Designing an antibody against a cupin family protein

An arginine in a loop of the target is met by both chains of the starting antibody, through a salt bridge, a hydrogen bond and nonpolar packing. The target is a quercetin dioxygenase-like cupin family protein from Actinomycetes, and the binder is an antibody Fv. All structures and binding effects described here come from computation, and none has been measured.

Target sequence: MTSTPAEQPTPTVAEPAAEPGMIHVPGADELVLVQPESTVSRTVLKAEGVRVVVFGFDAGQVLTEHTAAMPVVLQTVRGHLRITADGRTVDLLPGDLLHLRTREPHAVEAVEPSILSLTMIDARRS

Starting design: VH: EVQLVESGGGLVKPGGSLKLSCAASGFTVSSYEMSWVRQSPEKRLEWVATIGSVLGDTYYPDSVKGRFTISRDNAKNTLYLQMSSLRSDDTAIYYCTRMDPELLGLDYWGQGTILTVSS VL: DIVVTQSPKFMSTSAGDRVSITCKARQDVEDLFNWYQQKPGQSPKLLIYRASNRHTGVPDRFTGSGSGTDFTLTISSVQSEDVADYFCQQTYSPILTFGAGTKLELK

Backbone model:
Amino acid sequence: MTSTPAEQPTPTVAEPAAEPGMIHVPGADELVLVQPESTVSRTVLKAEGVRVVVFGFDAGQVLTEHTAAMPVVLQTVRGHLRITADGRTVDLLPGDLLHLRTREPHAVEAVEPSILSLTMIDARRS
Amino acid sequence: EVQLVESGGGLVKPGGSLKLSCAASGFTVSSYEMSWVRQSPEKRLEWVATIGSVLGDTYYPDSVKGRFTISRDNAKNTLYLQMSSLRSDDTAIYYCTRMDPELLGLDYWGQGTILTVSS
Amino acid sequence: DIVVTQSPKFMSTSAGDRVSITCKARQDVEDLFNWYQQKPGQSPKLLIYRASNRHTGVPDRFTGSGSGTDFTLTISSVQSEDVADYFCQQTYSPILTFGAGTKLELK
């Protein structure tokens, strides 16, 4: 049983970009800085079944009503966001979580300079 | 007034490439989920690409995945469909369409541009 | 993909008749289901959204009903201007799918 599999050096061309078992993104909330009078965003993680986008809002910035094609979880990392959806408006503070089902119309307003984490979930792979 | 105007269709040989454009007016393209839907000569509708509003995430059916790329140019308020490795069964009228976030329906369609793929 | 099966493929009827077109989605799509009308030589137009809501300008004779997997478009009194192809569509999934279409003609 000493046959260390010779296939270990055999390239698996079909899987040169095999999905890693763990992806670590240190300081993901710091990859986006709040910019004056603007909203900026960056995809900070792409993996099987999930995508995470971080937004930076200056105070008073608004993402007007839109939808996502997949369910999303919103979390305020810093600041104070106001989310309007499902006939309600809620204040989303650091530590709060908010789930939006697929195709739920929603709008986002920053009461103060804020960092928002959005996790998009591909339920077809869960 | 919302308008969507497609262009760039034509006659292409199998294996060829073509880029379609959709000029939008009356709304901002990046504020809406935008799609391309094609209609075969047999009148069947098939969705072929979507680009999401805020995230710009893209989706394709298996029939075109890897061959078609949807994109947009926000400065020109224009949606694109880059097509490659074209086949005869890609022959269709290609419509640009918009998803209204409250209706959750394709509320505006262009008049279409015709792609013919023939040897 | 969420397969949507539409029937009938073809319907020939008389003006004033009541007709129904049915679609079945292979999975539960809630009310995220639409109907489109395409008149000869025109692009499709949104007719019914979210299963039962008429789009602006759609006459009252068009009624959408159903939820989950079974959906029906009913025309209570067919008019000559209703001669068209009709398509249903689920929008629950980011992979959008249409029914195969129903051609409505007058006798």
């Amino acid at each position: 049983m000493t046959s260390t599999p010779a296939e270990q050096p055999t390239p698996t061309v079909a899987e040169p970009a095999a999905e890693p078992g763990m992806i670590h993104v240190p300081g993901a909330d710091e990859l986006v800085l709040v910019q004056p009078e603007s909203t900026v965003s960056r995809t900070v993680l792409k993996a099987e079944g999930v995508r995470v986008v971080v937004f930076g809002f200056d105070a008073g910035q608004v993402l007007t009503e839109h939808t996502a094609a997949m369910p999303v979880v919103l979390q305020t990392v810093r600041g104070h966001l106001r989310i309007t959806a499902d006939g309600r408006t809620v204040d989303l503070l650091p530590g709060d979580l908010l789930h939006l089902r697929t195709r739920e119309p929603h709008a986002v307003e920053a009461v103060e300079p804020s960092i928002l984490s959005l996790t998009m979930i591909d339920a077809r792979r869960s | 007034e919302v308008q969507l105007v497609e262009s760039g269709g034509g006659l292409v040989k199998p294996g060829g490439s073509l880029k379609l454009s959709c000029a939008a007016s009356g709304f901002t393209v990046s504020s809406y989920e935008m799609s391309w839907v094609r209609q075969s000569p047999e009148k069947r509708l098939e969705w072929v690409a979507t680009i999401g509003s805020v995230l710009g995430d893209t989706y394709y059916p298996d029939s075109v995945k890897g061959r078609f790329t949807i994109s947009r140019d926000n400065a020109k308020n224009t949606l694109y469909l880059q097509m490659s490795s074209l086949r005869s069964d890609d022959t269709a009228i290609y419509y640009c369409t918009r998803m209204d976030p409250e209706l959750l329906g394709l509320d505006y369609w262009g008049q279409g541009t015709i792609l013919t793929v023939s040897s | 993909d969420i397969v949507v099966t539409q029937s009938p493929k073809f319907m020939s009827t008389s003006a004033g008749d009541r007709v129904s077109i049915t679609c079945k989605a292979r999975q539960d799509v809630e009310d995220l289901f639409n109907w489109y009308q395409q008149k000869p030589g025109q692009s499709p137009k949104l007719l019914i959204y979210r299963a039962s809501n008429r789009h602006t300008g759609v006459p009252d004779r068009f009624t959408g009903s159903g939820s989950g997997t079974d959906f029906t478009l009913t025309i209570s009194s067919v008019q000559s201007e209703d001669v068209a192809d009709y398509f249903c569509q689920q929008t629950y999934s980011p992979i959008l799918t249409f029914g195969a279409g129903t051609k409505l003609e007058l006798k």

Antibody residues are marked HC (heavy chain) or LC (light chain) and numbered sequentially along each chain. Unmarked residues belong to the target. Each step is built on and compared with the running best, initially the starting design.

Q: What happens with HC Tyr59Trp and HC Pro101Leu?

A: The variant ranks far lower. In the starting design, HC Tyr59 in CDR-H2 rests against Ala69 and Met70, and HC Pro101 in CDR-H3 against His66. The variant cannot be placed reliably, so its contacts are unknown. Both replacements are bulkier and may crowd these target loops, but their effects cannot be separated.

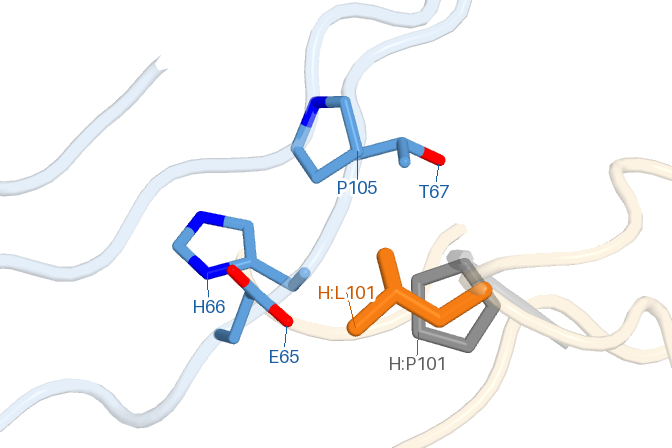
HC Pro101Leu near Glu65, His66 and Thr67, with the old side chain gray, the new one orange and target residues blue. Throughout, dashed lines are the polar contacts of just the one model drawn; the text goes by what most predictions agree on, which may be fewer bonds.

Q: How does HC Glu33Ser with HC Ser53Leu fare?

A: It is a much poorer predicted binder, with no dependable pose. HC Glu33 in CDR-H1 forms the salt bridge with Arg103, the loop arginine, and a short, neutral serine cannot replace that charge. HC Ser53 only grazes His66 and Thr67, where leucine may lack room. Either change could be responsible.

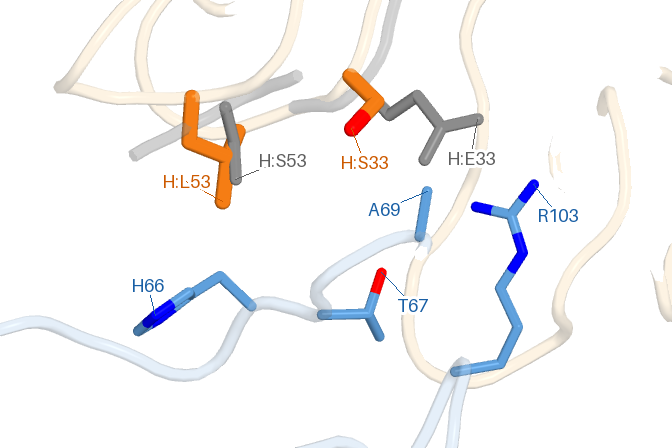
HC Glu33Ser and HC Ser53Leu, overlaid on the earlier pose, with His66, Thr67, Ala69 and Arg103.

Q: What about HC Leu55Arg with LC Tyr92Phe?

A: The calculation strongly disfavors the pair. HC Leu55 in CDR-H2 sits on a hydrophobic patch formed by Val53, Phe55 and Met120 in the target's strands, probably a costly place for a charge. LC Tyr92 in CDR-L3 leans on Thr102, and phenylalanine lacks its hydroxyl. The new complex is too uncertain to show which matters.

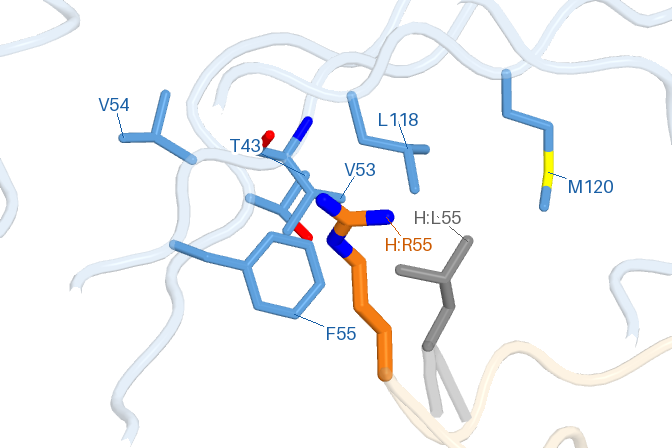
HC Leu55Arg, overlaid on the earlier pose, with Val53, Phe55, Leu118 and Met120.

Q: What do LC Ser93Pro and LC Ile95Leu do?

A: They bring a large predicted loss and leave the binding mode unresolved. The original residues make only glancing contact, LC Ser93 with Arg103 and LC Ile95 with Arg124, which does not explain the result. Proline restricts the backbone, so it may reshape CDR-L3.

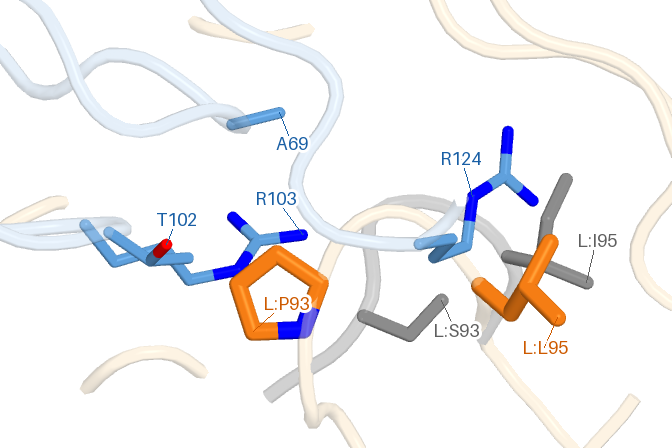
LC Ser93Pro and LC Ile95Leu beside Ala69, Thr102, Arg103 and Arg124.

Q: How does LC Asp31Asn compare?

A: It ranks about the same and is not kept. Neither residue at this CDR-L1 position holds a steady contact with the target, which probably explains why removing the charge matters so little.

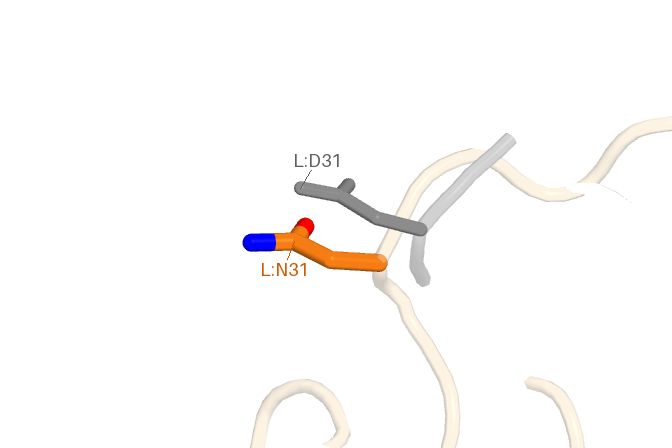
LC Asp31Asn, with no target residue near enough to draw.

Q: What is the effect of LC Pro94Phe?

A: This variant underperforms badly in silico. LC Pro94 nestles against Ala69, Met70 and Arg124, whereas phenylalanine yields no trustworthy pose. The aromatic ring may be too large, or CDR-L3 may depend on proline's constrained backbone.

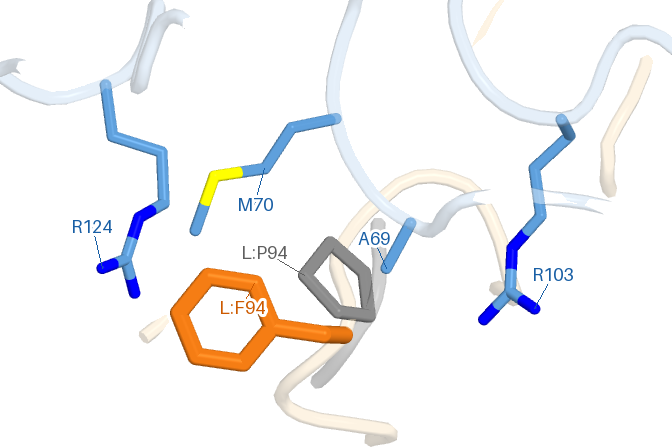
LC Pro94Phe with Ala69, Met70, Arg103 and Arg124.

Q: And LC Glu30Arg with LC Pro94Leu?

A: The predicted loss is large, and the new contacts cannot be assigned. LC Glu30 in CDR-L1 forms a salt bridge with Arg101, so arginine would turn attraction into likely repulsion. Leucine also replaces the proline that fits against Ala69, Met70 and Arg124. Both changes may contribute.

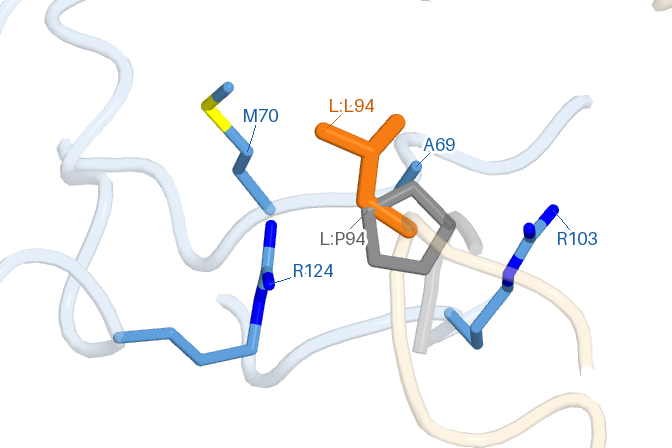
LC Pro94Leu with Ala69, Met70, Arg103 and Arg124.

Q: Where do HC Asp57Asn and LC Tyr92Ile leave the design?

A: It ranks far lower, without a reliable placement. HC Asp57 only brushes Arg51 and Met120, though its charge might help near that arginine. At LC position 92, a branched side chain replaces the flat ring against Thr102. Tyrosine may matter here, but neither this step nor the earlier phenylalanine step isolates it.

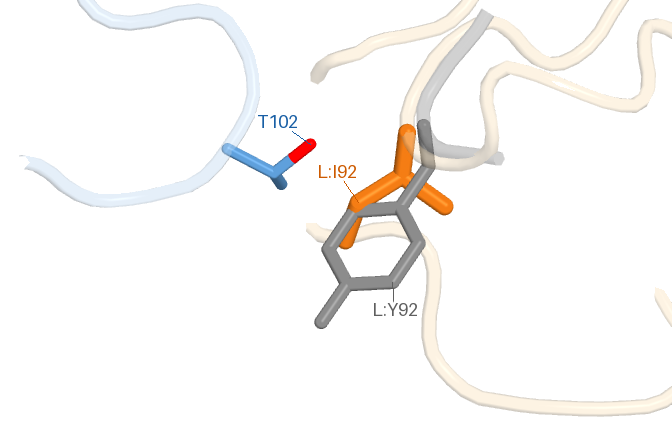
LC Tyr92Ile, overlaid on the earlier pose, beside Thr102.

Q: What does LC Pro94Glu do?

A: It makes a far poorer predicted binder. Glutamate could in principle pair with Arg124, yet no convincing pose replaces the proline's packing. Aromatic, aliphatic and acidic replacements have all accompanied large losses, suggesting a need for proline's compact, rigid shape. The starting design is still the running best.

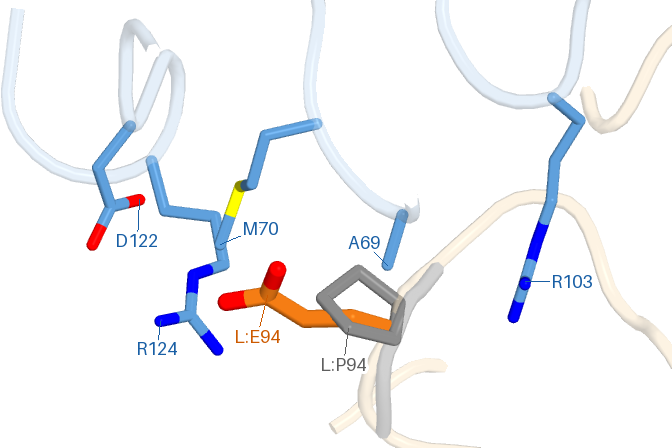
LC Pro94Glu, overlaid on the earlier pose, with Ala69, Met70, Asp122 and Arg124.

Q: What happens with HC Ser31Lys and HC Glu102Arg?

A: The pair gives a predicted gain, and both changes are carried forward. HC Glu102 in CDR-H3 lies against Glu65, putting negative charges close together. Arginine keeps the packing and forms a salt bridge instead. HC Lys31 just reaches Thr64, where serine had no steady contact, and HC Met99 now settles against Arg103. The charge reversal is the likeliest explanation, although it is not tested alone.

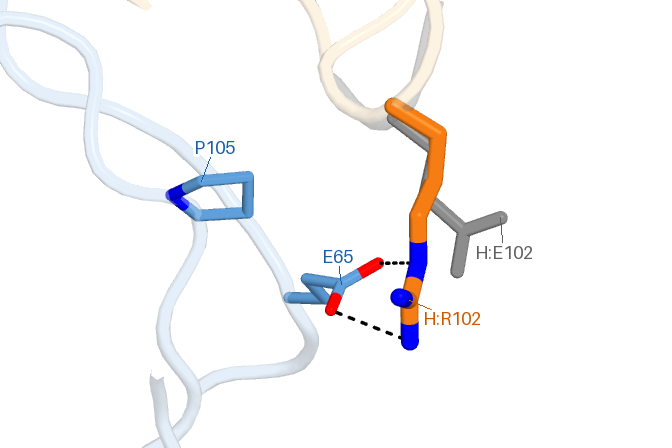
HC Glu102Arg with Glu65 and Pro105.

Q: How does HC Leu104Asn fare?

A: It outperforms the running best in silico and takes its place. Leucine at this CDR-H3 position lies against Thr67 and Arg103. Asparagine gives up Thr67, stays against Arg103 and adds a hydrogen bond to that residue's backbone. Elsewhere, the HC Met99 contact disappears and LC Arg50 comes close to the similarly charged Arg101. The hydrogen bond plausibly outweighs these costs, since an amide can satisfy a polar backbone group and leucine's side chain cannot.

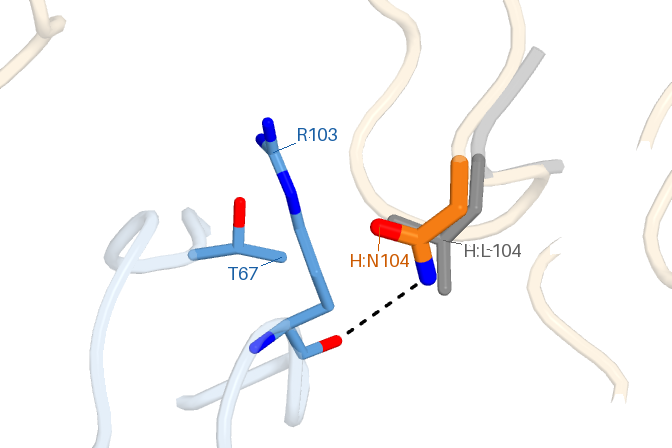
HC Leu104Asn with Thr67 and Arg103.

Q: What about HC Asn104Leu with LC Ile95Leu?

A: The calculation disfavors this combination, so HC Asn104 stays. Leucine still touches Arg103 but loses the backbone hydrogen bond. LC Leu95 packs more fully on Arg124 than isoleucine does, HC Met99 returns to Arg103, and LC Arg50 is no longer close to Arg101. These apparent benefits do not rescue the design, which supports a role for the hydrogen bond, though LC Ile95Leu may carry its own cost.

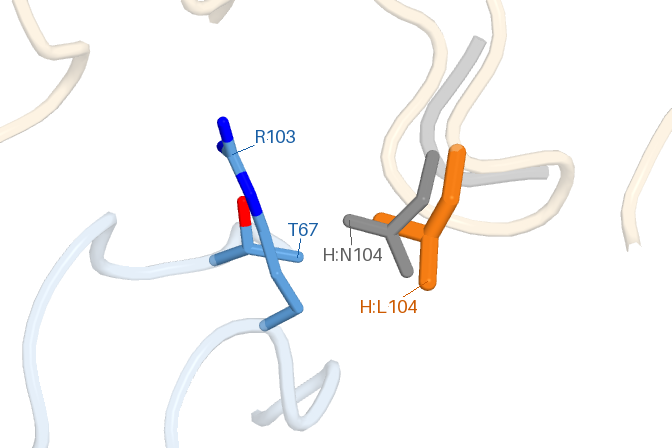
HC Asn104Leu with Thr67 and Arg103.

Q: What do HC Leu55Ile and LC Thr91Val do?

A: The design ranks higher and becomes the running best. HC Ile55 remains on Val53 and Phe55 but loses Met120. LC Val91 preserves the hydrogen bond to Arg103, which uses the antibody's backbone and so needs no threonine hydroxyl. The close approach of LC Arg50 to Arg101 also disappears. Reduced repulsion or a subtly better fit may help, but the contacts do not single out either change.

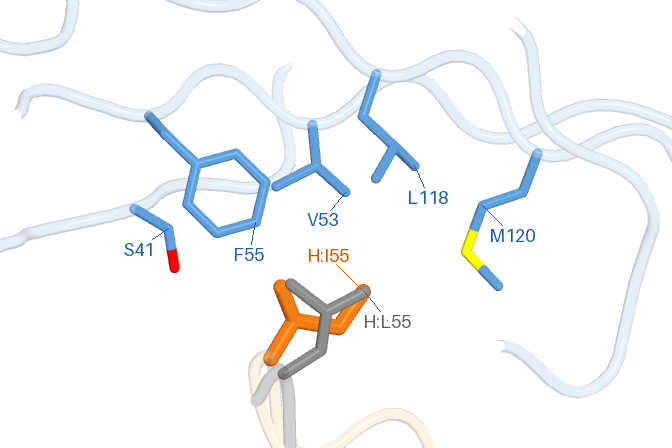
HC Leu55Ile with Val53, Phe55, Leu118 and Met120.

Q: What is the effect of LC Ser93Pro alone?

A: It causes a large predicted loss and is dropped. Serine only skims Arg103 and Arg124, while proline presses against Ala69, Thr102 and Arg103, so the added contact does not account for the result. Proline may strain CDR-L3 or remove a useful backbone NH, which would also fit its earlier showing alongside LC Ile95Leu.

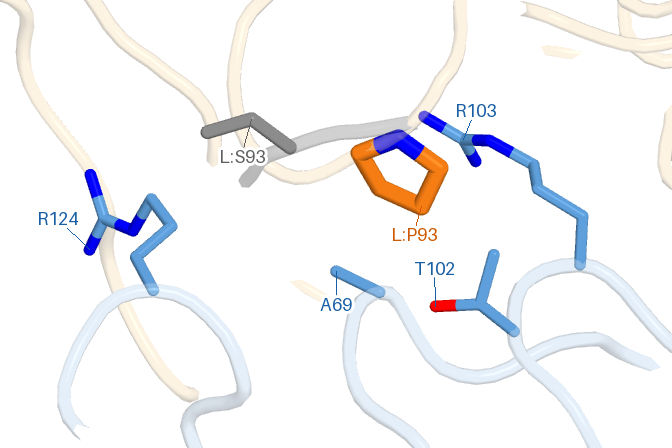
LC Ser93Pro with Ala69, Thr102, Arg103 and Arg124.

Q: Which design is best overall?

A: It carries HC Ser31Lys, HC Leu55Ile, HC Glu102Arg, HC Leu104Asn and LC Thr91Val. It is a far better predicted binder than the starting design, and its interface is modelled with confidence.

Final design: VH: EVQLVESGGGLVKPGGSLKLSCAASGFTVSKYEMSWVRQSPEKRLEWVATIGSVIGDTYYPDSVKGRFTISRDNAKNTLYLQMSSLRSDDTAIYYCTRMDPRLNGLDYWGQGTILTVSS VL: DIVVTQSPKFMSTSAGDRVSITCKARQDVEDLFNWYQQKPGQSPKLLIYRASNRHTGVPDRFTGSGSGTDFTLTISSVQSEDVADYFCQQVYSPILTFGAGTKLELK

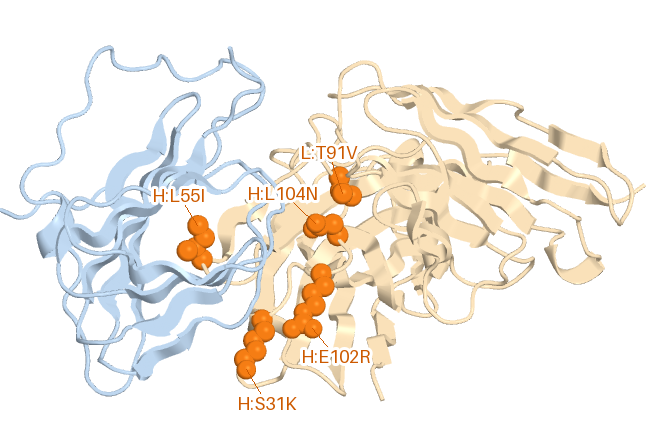
The final complex, with the target pale blue, the binder pale orange and side chains that differ from the start as orange spheres.

Q: What does this target want from a binder?

A: The predictions favor complementary charges along its loops: HC Glu33 facing Arg103, LC Glu30 facing Arg101, and HC Arg102 facing Glu65. Arg103 is the hub, also receiving packing from LC Leu32, a hydrogen bond from the LC Val91 backbone, and a bond to its own backbone from the small amide of HC Asn104.

The favored design covers the hydrophobic strands around Phe55 with branched aliphatic residues, HC Val54 and HC Ile55. It keeps rings against the loops: HC Tyr59 on Met70, HC Pro101 on His66, LC Tyr92 on Thr102 and LC Pro94 on Ala69, Met70 and Arg124.

The clearest predicted penalties come from replacing LC Pro94 or putting proline at LC position 93. Paired changes also caution against breaking the salt bridges, leaving an acid beside Glu65 or placing a charge on the hydrophobic patch. Extra packing alone does not ensure a predicted gain, and the calculation favors matched charges, satisfied hydrogen bonds and, apparently, an undisturbed CDR-L3 backbone.